# Mutating a minibinder against an RNA 2',3'-cyclic phosphodiesterase

The surface our binder covered was mostly strand, edged by loops, with arginines scattered among hydrophobic side chains. It belonged to an RNA 2',3'-cyclic phosphodiesterase from Geobacteraceae.

Target sequence: MYRLFVAIDLPGSVRAQLADLGRELDGVRLVPPDQLHLTLRFIGNADDECFQRIKDSLATVTSPPFTLALAGVGCFPSPRRPRVIWAGITPNERLTLLQRAVEKAVAAAGIPPEERPFCPHITLARLKEAIPEGFPAFQSRHGGLSAEPFTVEEFLLYSSTLTAGSALHRREASYRLTG

Starting minibinder, 75 residues: RRYSFEEIKKFLPKGAYDFFFFVGEDAQNKFNKYYRETGSPEIAAKEIVEYLLEEYGETPDPLYAHLTRDLRREQ

Co-folded model of the target and the binder:
């Protein structure tokens, strides 16, 4: 049994920048720098046969390489009661097309479609029960977050194993963008 | 008496353990608080399922949305 998601990795410089940003927050569960990612589709539980179908179907996805840029910070579900703090992504047509192609490939493997809209973001931290005192100031300070655009040349199929208060990610497959 | 993660697993529905475990120490503390108030680990488990759905169930984060969906399927 696997818990699967499809994602884009971040370059080391972007990971370092976001990790430094996250360290300004007290009382949160930070996402480790090596686990920072942009989710394209969270699939969930899959047995070995389903996993193989997903892996094979994702190999049919084609996209040229493209660039992405960070755009501000935000939270889910709302600033009044945040549970997740994230870095945003500048709207990007290539990213939208890639996500749609991934969605179609996952559906072709027999997975029900995602009902929630695609909302590009990079999760930085998950909040504990108490809201950090410094969160409003953090959001105000970083509303203008931006960075040099980075190139997306692949997407990945990950499996996730949950541990007490954390997750471990394993790369199951990678798919180059060539075309 | 304070229940550990492994002990609490026995009282949770199958779809709740990963969610409970991922929330971590906050969820464990909440379970034990419910147990102290009620004297029943079975009631505490029911309360913790409701807490997880109420606290995280409307979060559009992909992982929390997945965990919520799995828990609701077990209900």
């Amino acid at each position: 049994m696997y818990r699967l998601f499809v994602a884009i990795d971040l370059p080391g410089s972007v990971r370092a920048q976001l990790a430094d940003l996250g360290r300004e927050l007290d009382g949160v569960r930070l996402v480790p720098p090596d686990q920072l990612h942009l989710t394209l589709r969270f699939i969930g539980n899959a047995d070995d046969e389903c996993f193989q179908r997903i892996k094979d179907s994702l190999a049919t996805v084609t996209s040229p390489p493209f660039t992405l840029a960070l755009a501000g910070v935000g939270c889910f579900p709302s600033p009044r009661r945040p549970r997740v703090i994230w870095a945003g992504i500048t709207p990007n047509e290539r990213l939208t097309l890639l996500q749609r192609a991934v969605e179609k490939a996952v559906a072709a493997a027999g997975i029900p479609p995602e009902e929630r809209p695609f909302c590009p973001h990079i999760t930085l931290a998950r909040l504990k029960e108490a809201i950090p005192e410094g969160f409003p100031a953090f959001q105000s300070r970083h509303g203008g977050l931006s960075a040099e655009p980075f190139t997306v040349e692949e997407f990945l199929l990950y499996s996730s194993t949950l541990t007490a208060g954390s997750a471990l990610h394993r790369r199951e497959a990678s798919y180059r963008l060539t075309g | 008496r304070r229940y550990s993660f492994e002990e609490i697993k026995k009282f949770l529905p199958k779809g709740a353990y990963d969610f409970f475990f991922f929330v971590g120490e906050d969820a464990q503390n909440k379970f034990n608080k419910y147990y102290r108030e009620t004297g029943s680990p079975e009631i505490a488990a029911k309360e913790i399922v409701e807490y997880l759905l109420e606290e995280y169930g409307e979060t559009p984060d992909p992982l929390y949305a997945h965990l919520t969906r799995d828990l609701r399927r077990e209900q």

Every structure and binding outcome here was predicted by computer, and none was measured. Each mutant was built from the running best and compared with it.

## 1. His66Tyr

We began in the binder's fifth helix, where His66 lay against target Phe42 and Gly44. For His66Tyr, the prediction was a large regression from the running best. No reliable binding mode emerged. A ring lying against a glycine is close to the backbone, so there may have been no room for a larger one.

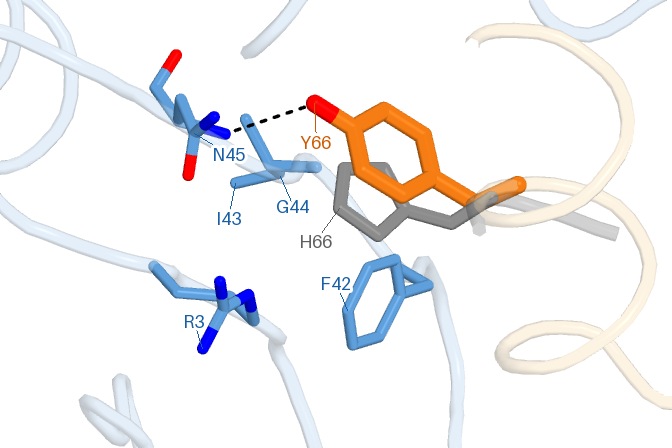
His66Tyr near target Phe42 and Gly44, with the old side chain gray, the new one orange and target residues blue. Throughout, dashed lines are the polar contacts of just the one model drawn; only those that persist from model to model count as bonds in the text.

## 2. Asp18Asn

In the binder's second helix, Asp18 formed a salt bridge with target Arg3. The computed binding call for Asp18Asn was a loss, and the binder's placement became uncertain. Asparagine keeps roughly the shape of aspartate without its charge, so the charge was probably what mattered.

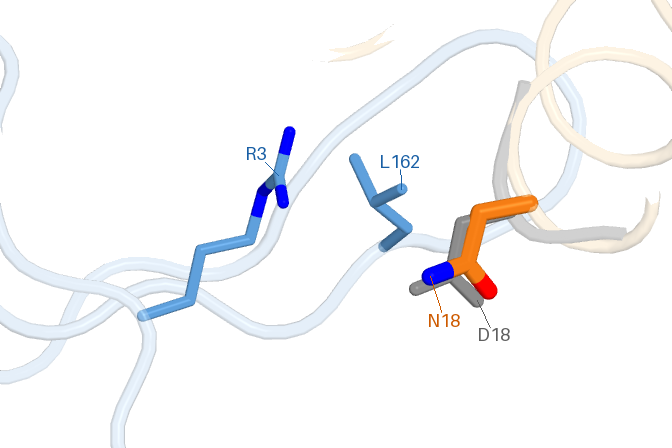
Asp18Asn with target Arg3 and Leu162.

## 3. Asp18Arg, Phe21Tyr and Tyr51Glu

Besides Asp18, this mutant changed binder Phe21, which rested on target Thr163 and Ala164, and Tyr51, which grazed target Glu129 from the fourth helix. Predicted affinity was sharply reduced, with no dependable pose. An arginine facing Arg3 could repel it, but the three mutations could not be judged separately.

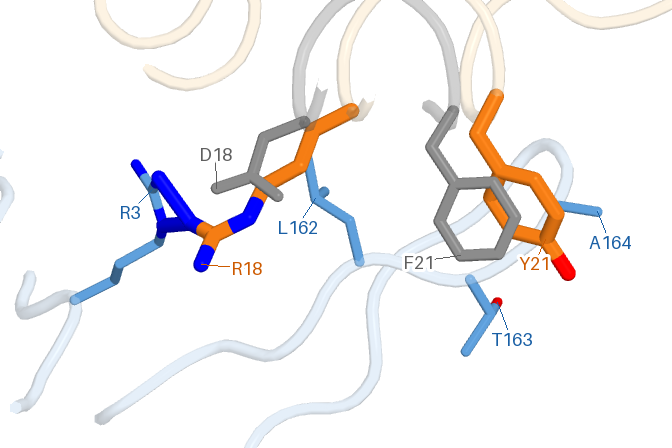
Phe21Tyr and Asp18Arg with target Arg3, Leu162, Thr163 and Ala164.

## 4. Pro62Ile

Binder Pro62, at the start of the fifth helix, nestled against target Thr39, Phe42 and His121. Upon Pro62Ile, the complex was predicted to form far less readily. Its geometry was left unresolved. Proline is compact and suits a helix's first turn, and branched isoleucine may have spoiled both fit and backbone shape.

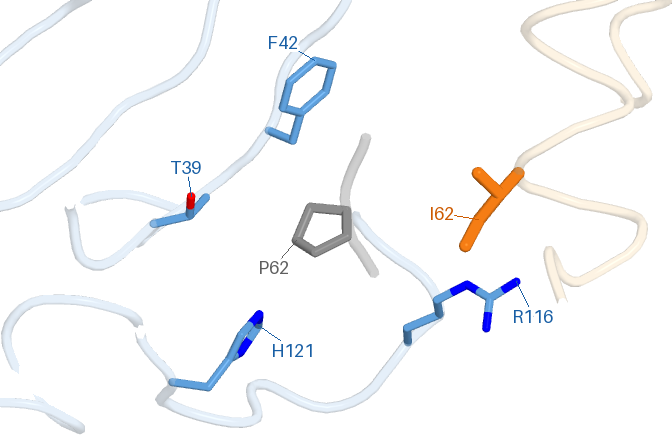
Pro62Ile, overlaid on the earlier pose, with target Thr39, Phe42 and His121.

## 5. Thr59Tyr

Thr59, in the binder's loop before that helix, leaned on target Phe76. Thr59Tyr was modelled as a strongly affinity-reducing change. The binder found no convincing position, perhaps because a large ring crowded the loop's approach to the target.

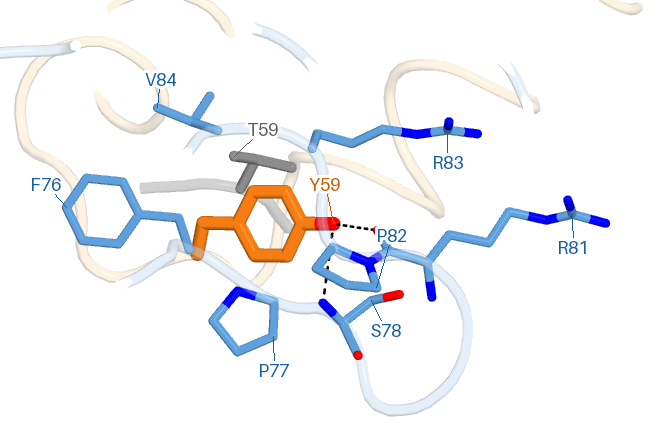
Thr59Tyr with target Phe76, Pro77, Arg83 and Val84.

## 6. Phe21Trp

Binder Phe21 sat in the second helix against target Thr163 and Ala164, its backbone hydrogen-bonded to that of Gly165. Phe21Trp was a predicted regression, with no trustworthy pose. Tryptophan's double ring may have been too bulky for such a close backbone approach.

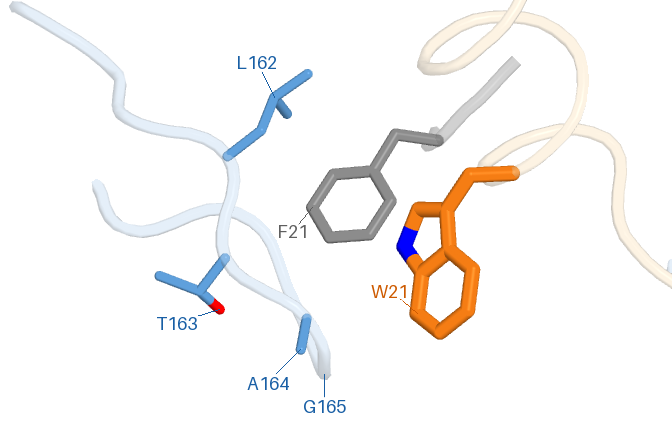
Phe21Trp with target Leu162 through Gly165.

## 7. Glu58Asp

Glu58, in the binder's loop, only brushed target Pro77. The computed call for Glu58Asp was a large gain, and this mutant became the running best. Asp58 settled on Pro77 and formed a salt bridge with target Arg81, while binder Glu55 gained backbone hydrogen bonds with Arg81 and Arg83. The charge had not changed, so the shorter side chain apparently positioned it better.

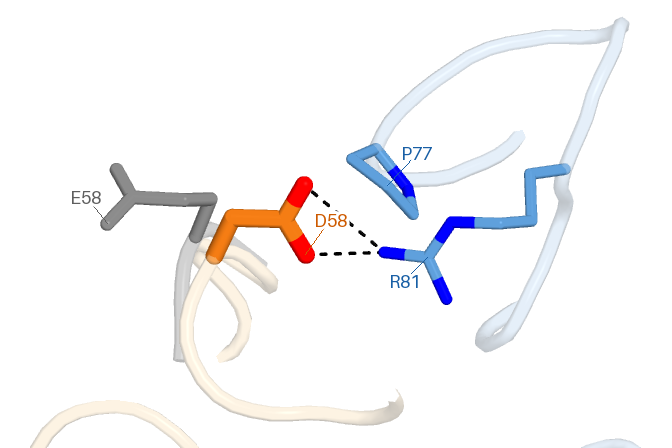
Glu58Asp with target Pro77 and Arg81.

## 8. Phe21Leu, Lys30Arg and Asp61Glu

Binder Phe21 now lay along target Leu162, Thr163 and Ala164. Lys30, in the third helix, paired with target Glu129, and loop residue Asp61 touched target Val84 and paired with Arg126. Predicted affinity improved, and all three mutations were carried forward.

Leu21 gave up Leu162 but kept its other contacts, including the backbone bond to Gly165. Both salt bridges survived, and the longer Glu61 also reached target Phe76. Elsewhere, binder Asp26 and Tyr51 closed in on Glu129, and Leu67 replaced Asp18 against Leu162. No single mutation could claim the gain.

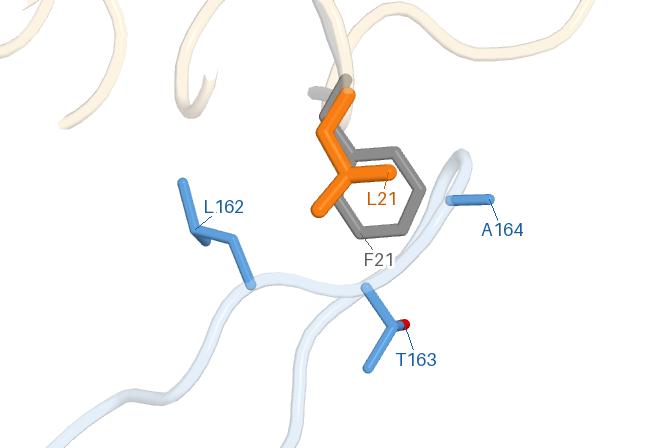
Phe21Leu with target Leu162, Thr163 and Ala164.

## 9. Leu63Phe

In the fifth helix, binder Leu63 contacted target Phe42 and Leu162. With Leu63Phe, the complex was expected to form about as readily, so leucine stayed. The ring kept Phe42 and exchanged Leu162 for the target's Phe5 and His169, while binder Asp70 lost a hydrogen bond to target Asn45. Extra bulk seemed merely to trade contacts.

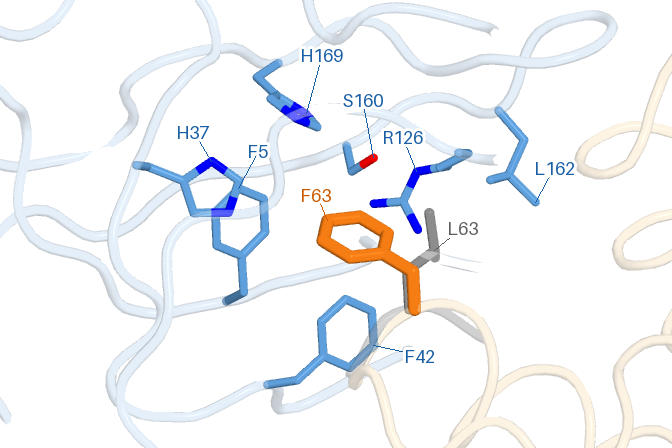
Leu63Phe with target Phe5, Phe42, Leu162 and His169.

## 10. Pro60Ile

Pro60, in the binder's loop, rested on target Phe76 and Pro77 and made a backbone hydrogen bond with Arg116. Pro60Ile was computed to be strongly affinity-reducing, and no credible arrangement emerged. Proline's rigidity had probably held the loop in a shape that fitted this surface.

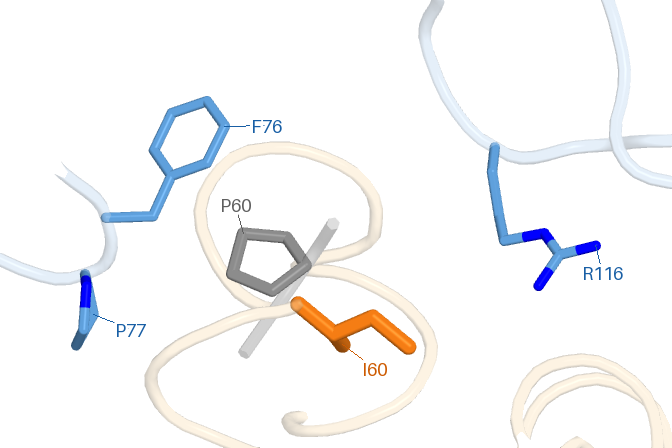
Pro60Ile with target Phe76, Pro77 and Arg116.

## 11. Glu61Asp

Binder Glu61 touched target Phe76 and Val84 and paired with Arg126. Reverting it with Glu61Asp gave essentially no predicted change from the running best, which kept glutamate. Aspartate lost Phe76 but retained Val84 and the salt bridge. Either acid apparently served, suggesting that the eighth mutant's gain owed little to this position.

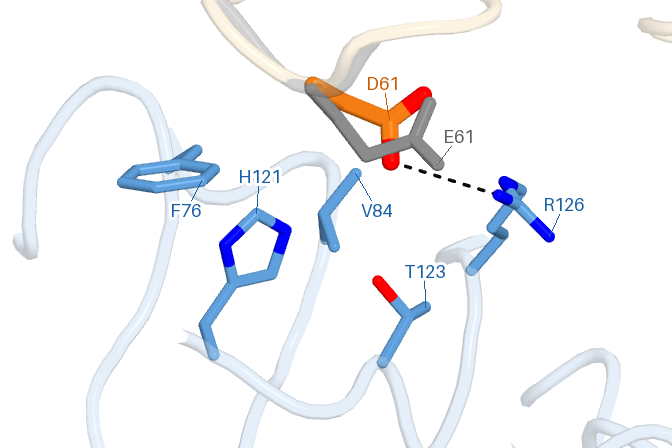
Glu61Asp with target Phe76, Val84 and Arg126.

## 12. Asp18Lys

Binder Asp18 still paired with target Arg3. The modelled call for Asp18Lys was a large loss. Lysine only skimmed target Asn45 and Leu162, and binder Pro62 and Asp70 lost their contacts with His121 and Asn45, respectively. Reversing the charge cost more than removing it had on the starting design, consistent with Arg3 favoring an acidic neighbor.

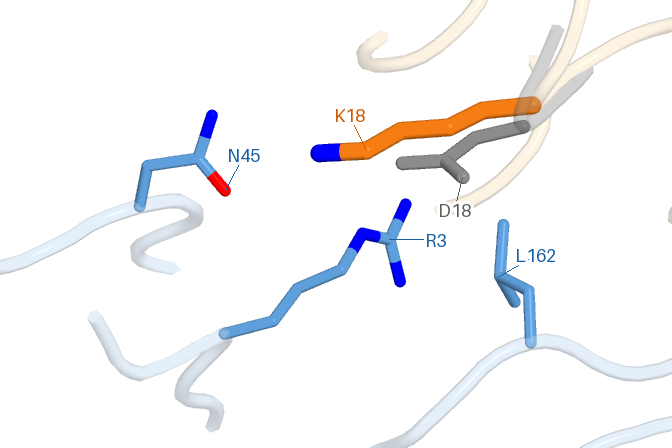
Asp18Lys with target Arg3, Asn45 and Leu162.

## 13. Arg30Tyr

Binder Arg30 formed a salt bridge with target Glu129. After Arg30Tyr, predicted affinity was reduced. Tyrosine made no lasting contact with the target, and a new salt bridge between binder Arg69 and target Glu114 did not compensate. Lysine and arginine had both paired with Glu129, so positive charge was the likely requirement.

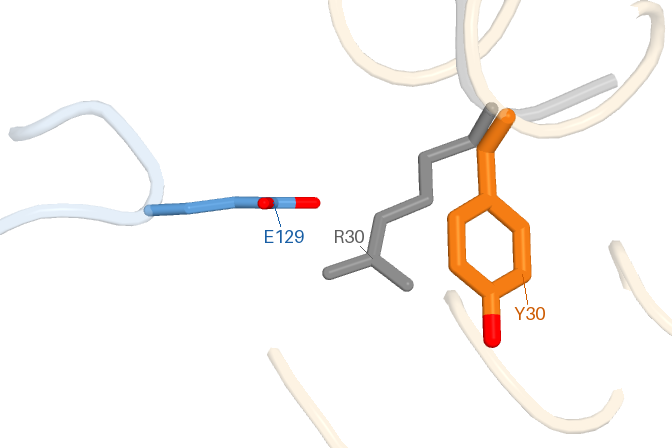
Arg30Tyr with target Glu129.

## 14. Thr59Val

By now, binder Thr59 only lightly touched target Phe76, Pro77, Arg83 and Val84. Upon Thr59Val, the complex was predicted to form about as readily, and threonine stayed. Valine fitted against Pro77 and Arg83. Recalling the tyrosine mutant, we could infer that small size mattered more than the hydroxyl.

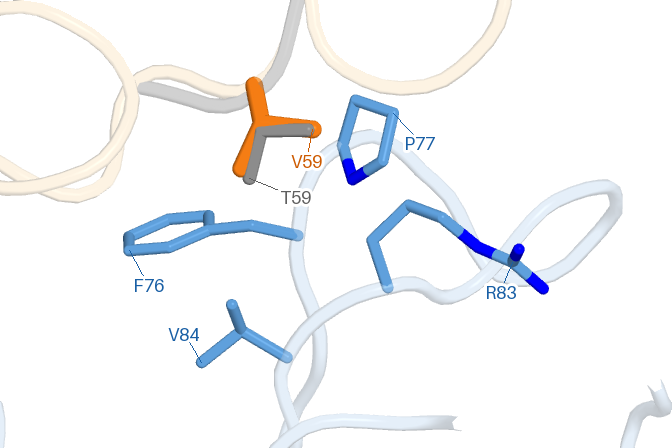
Thr59Val with target Phe76, Pro77, Arg83 and Val84.

## 15. Phe22Glu, Asp26Asn and Pro62Trp

Binder Phe22, in the second helix, lay against target Arg126, Leu162 and Ser166, with a backbone hydrogen bond to Arg29. Asp26, in the third, bonded to the backbone of target Glu129 despite their like charges, and Pro62 met Phe42 and His121. The combination was modelled as strongly affinity-reducing, with no settled pose. Losing the ring at 22 or crowding position 62 could each have contributed, but neither was isolated.

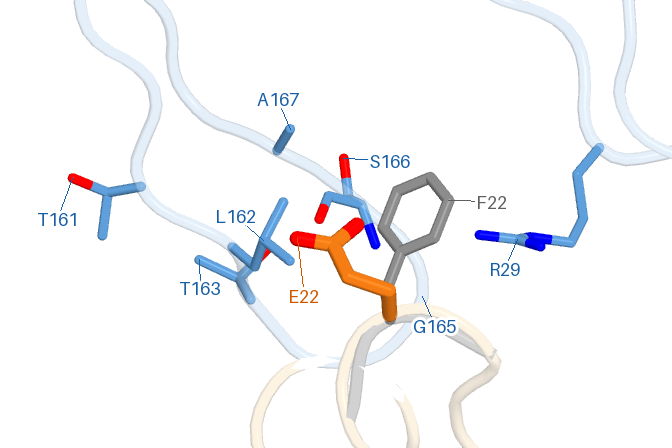
Phe22Glu, overlaid on the earlier pose, with target Arg29, Leu162 and Ser166.

## 16. Phe5His, Glu61Leu and Asp70Ala

The binder's Phe5, in its first helix, touched target Ala164. Glu61 paired with target Arg126, and Asp70, in the fifth helix, hydrogen-bonded to Asn45. Together the mutations were a large predicted regression, leaving the pose in doubt. Leucine cannot form a salt bridge, making position 61 one suspect among the three.

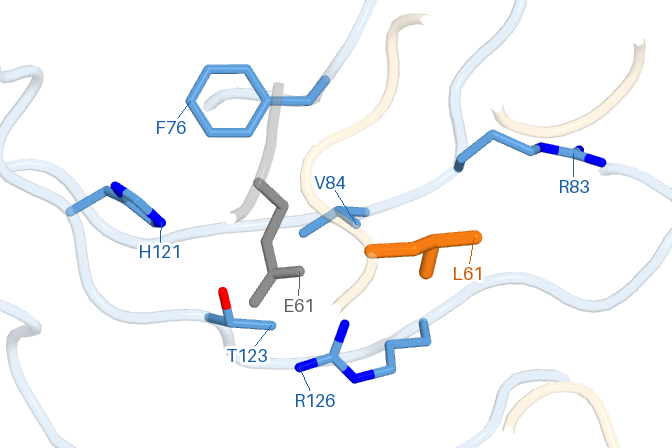
Glu61Leu, overlaid on the earlier pose, with target Phe76, Val84 and Arg126.

## 17. Glu55Ala, Glu61Phe and Pro62Phe

From the fourth helix, binder Glu55 made a salt bridge with target Arg83 and a backbone hydrogen bond with Arg81. Glu61 paired with Arg126, and Pro62 met Phe42 and His121. The computed call was a large loss, without a reliable complex. Removing two acids from an arginine-rich site while enlarging position 62 offered several possible causes.

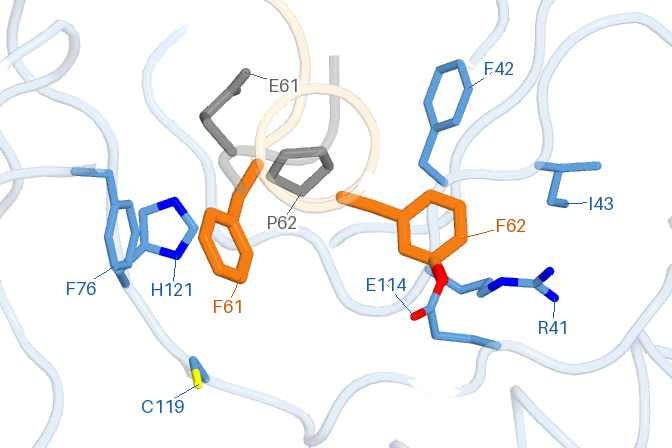
Glu61Phe and Pro62Phe with target Phe42, Phe76 and His121.

## 18. Leu63Glu

Binder Leu63 still lay against target Phe42 and Leu162. After Leu63Glu, predicted affinity improved, making this the running best. Glu63 kept Phe42 and formed a salt bridge with target Arg3, while binder Asp18 gave up that bridge and joined Leu21 against Leu162. Binder Leu67 and Asp70 lost their contacts with Leu162 and Asn45. Glutamate probably suited this spot because its methylenes could lie on the ring while its charge reached the arginine.

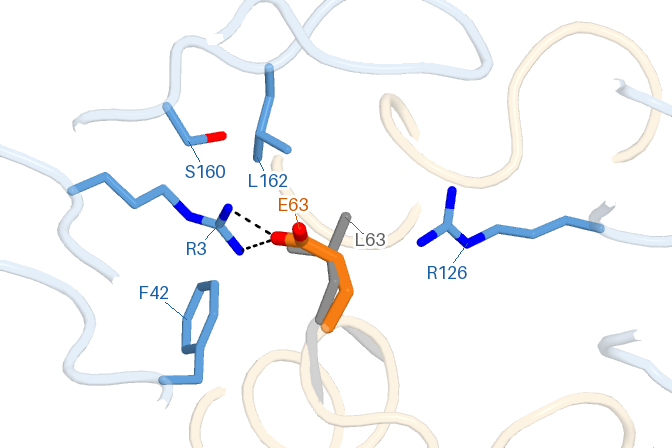
Leu63Glu with target Arg3, Phe42 and Leu162.

## What the target wanted

That last mutant was the best overall, carrying Phe21Leu, Lys30Arg, Glu58Asp, Asp61Glu and Leu63Glu. It was predicted to bind far better than the starting design, with a confidently modelled interface.

Final sequence: RRYSFEEIKKFLPKGAYDFFLFVGEDAQNRFNKYYRETGSPEIAAKEIVEYLLEEYGDTPEPEYAHLTRDLRREQ

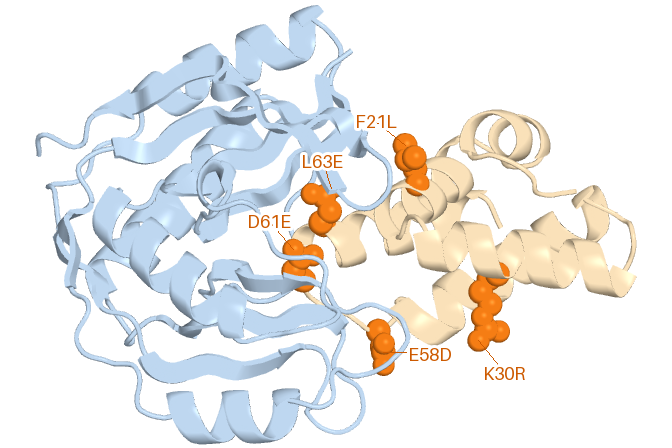
The final complex, target pale blue and binder pale orange, with side chains that differ from the start as orange spheres.

Above all, the predictions favored well-placed acids facing the target's arginines: binder Asp58 at Arg81, Glu55 at Arg81 and Arg83, either acid at position 61 for Arg126, and Glu63 at Arg3, which Asp18 had served earlier. Target Glu129 called for a positive side chain at binder position 30.

Between those charges, the predictions favored a snug fit: binder Pro60 on target Phe76 and Pro77, Pro62 and His66 on Phe42, and a small residue at 59. Binder Leu21 and Phe22 covered the target's Leu162 to Ser166 stretch, although neither was shown to be the ideal choice.

The changes to avoid were replacing either proline, putting larger rings at binder positions 21, 59 or 66, removing the charge at 30, and leaving target Arg3 without an acidic partner.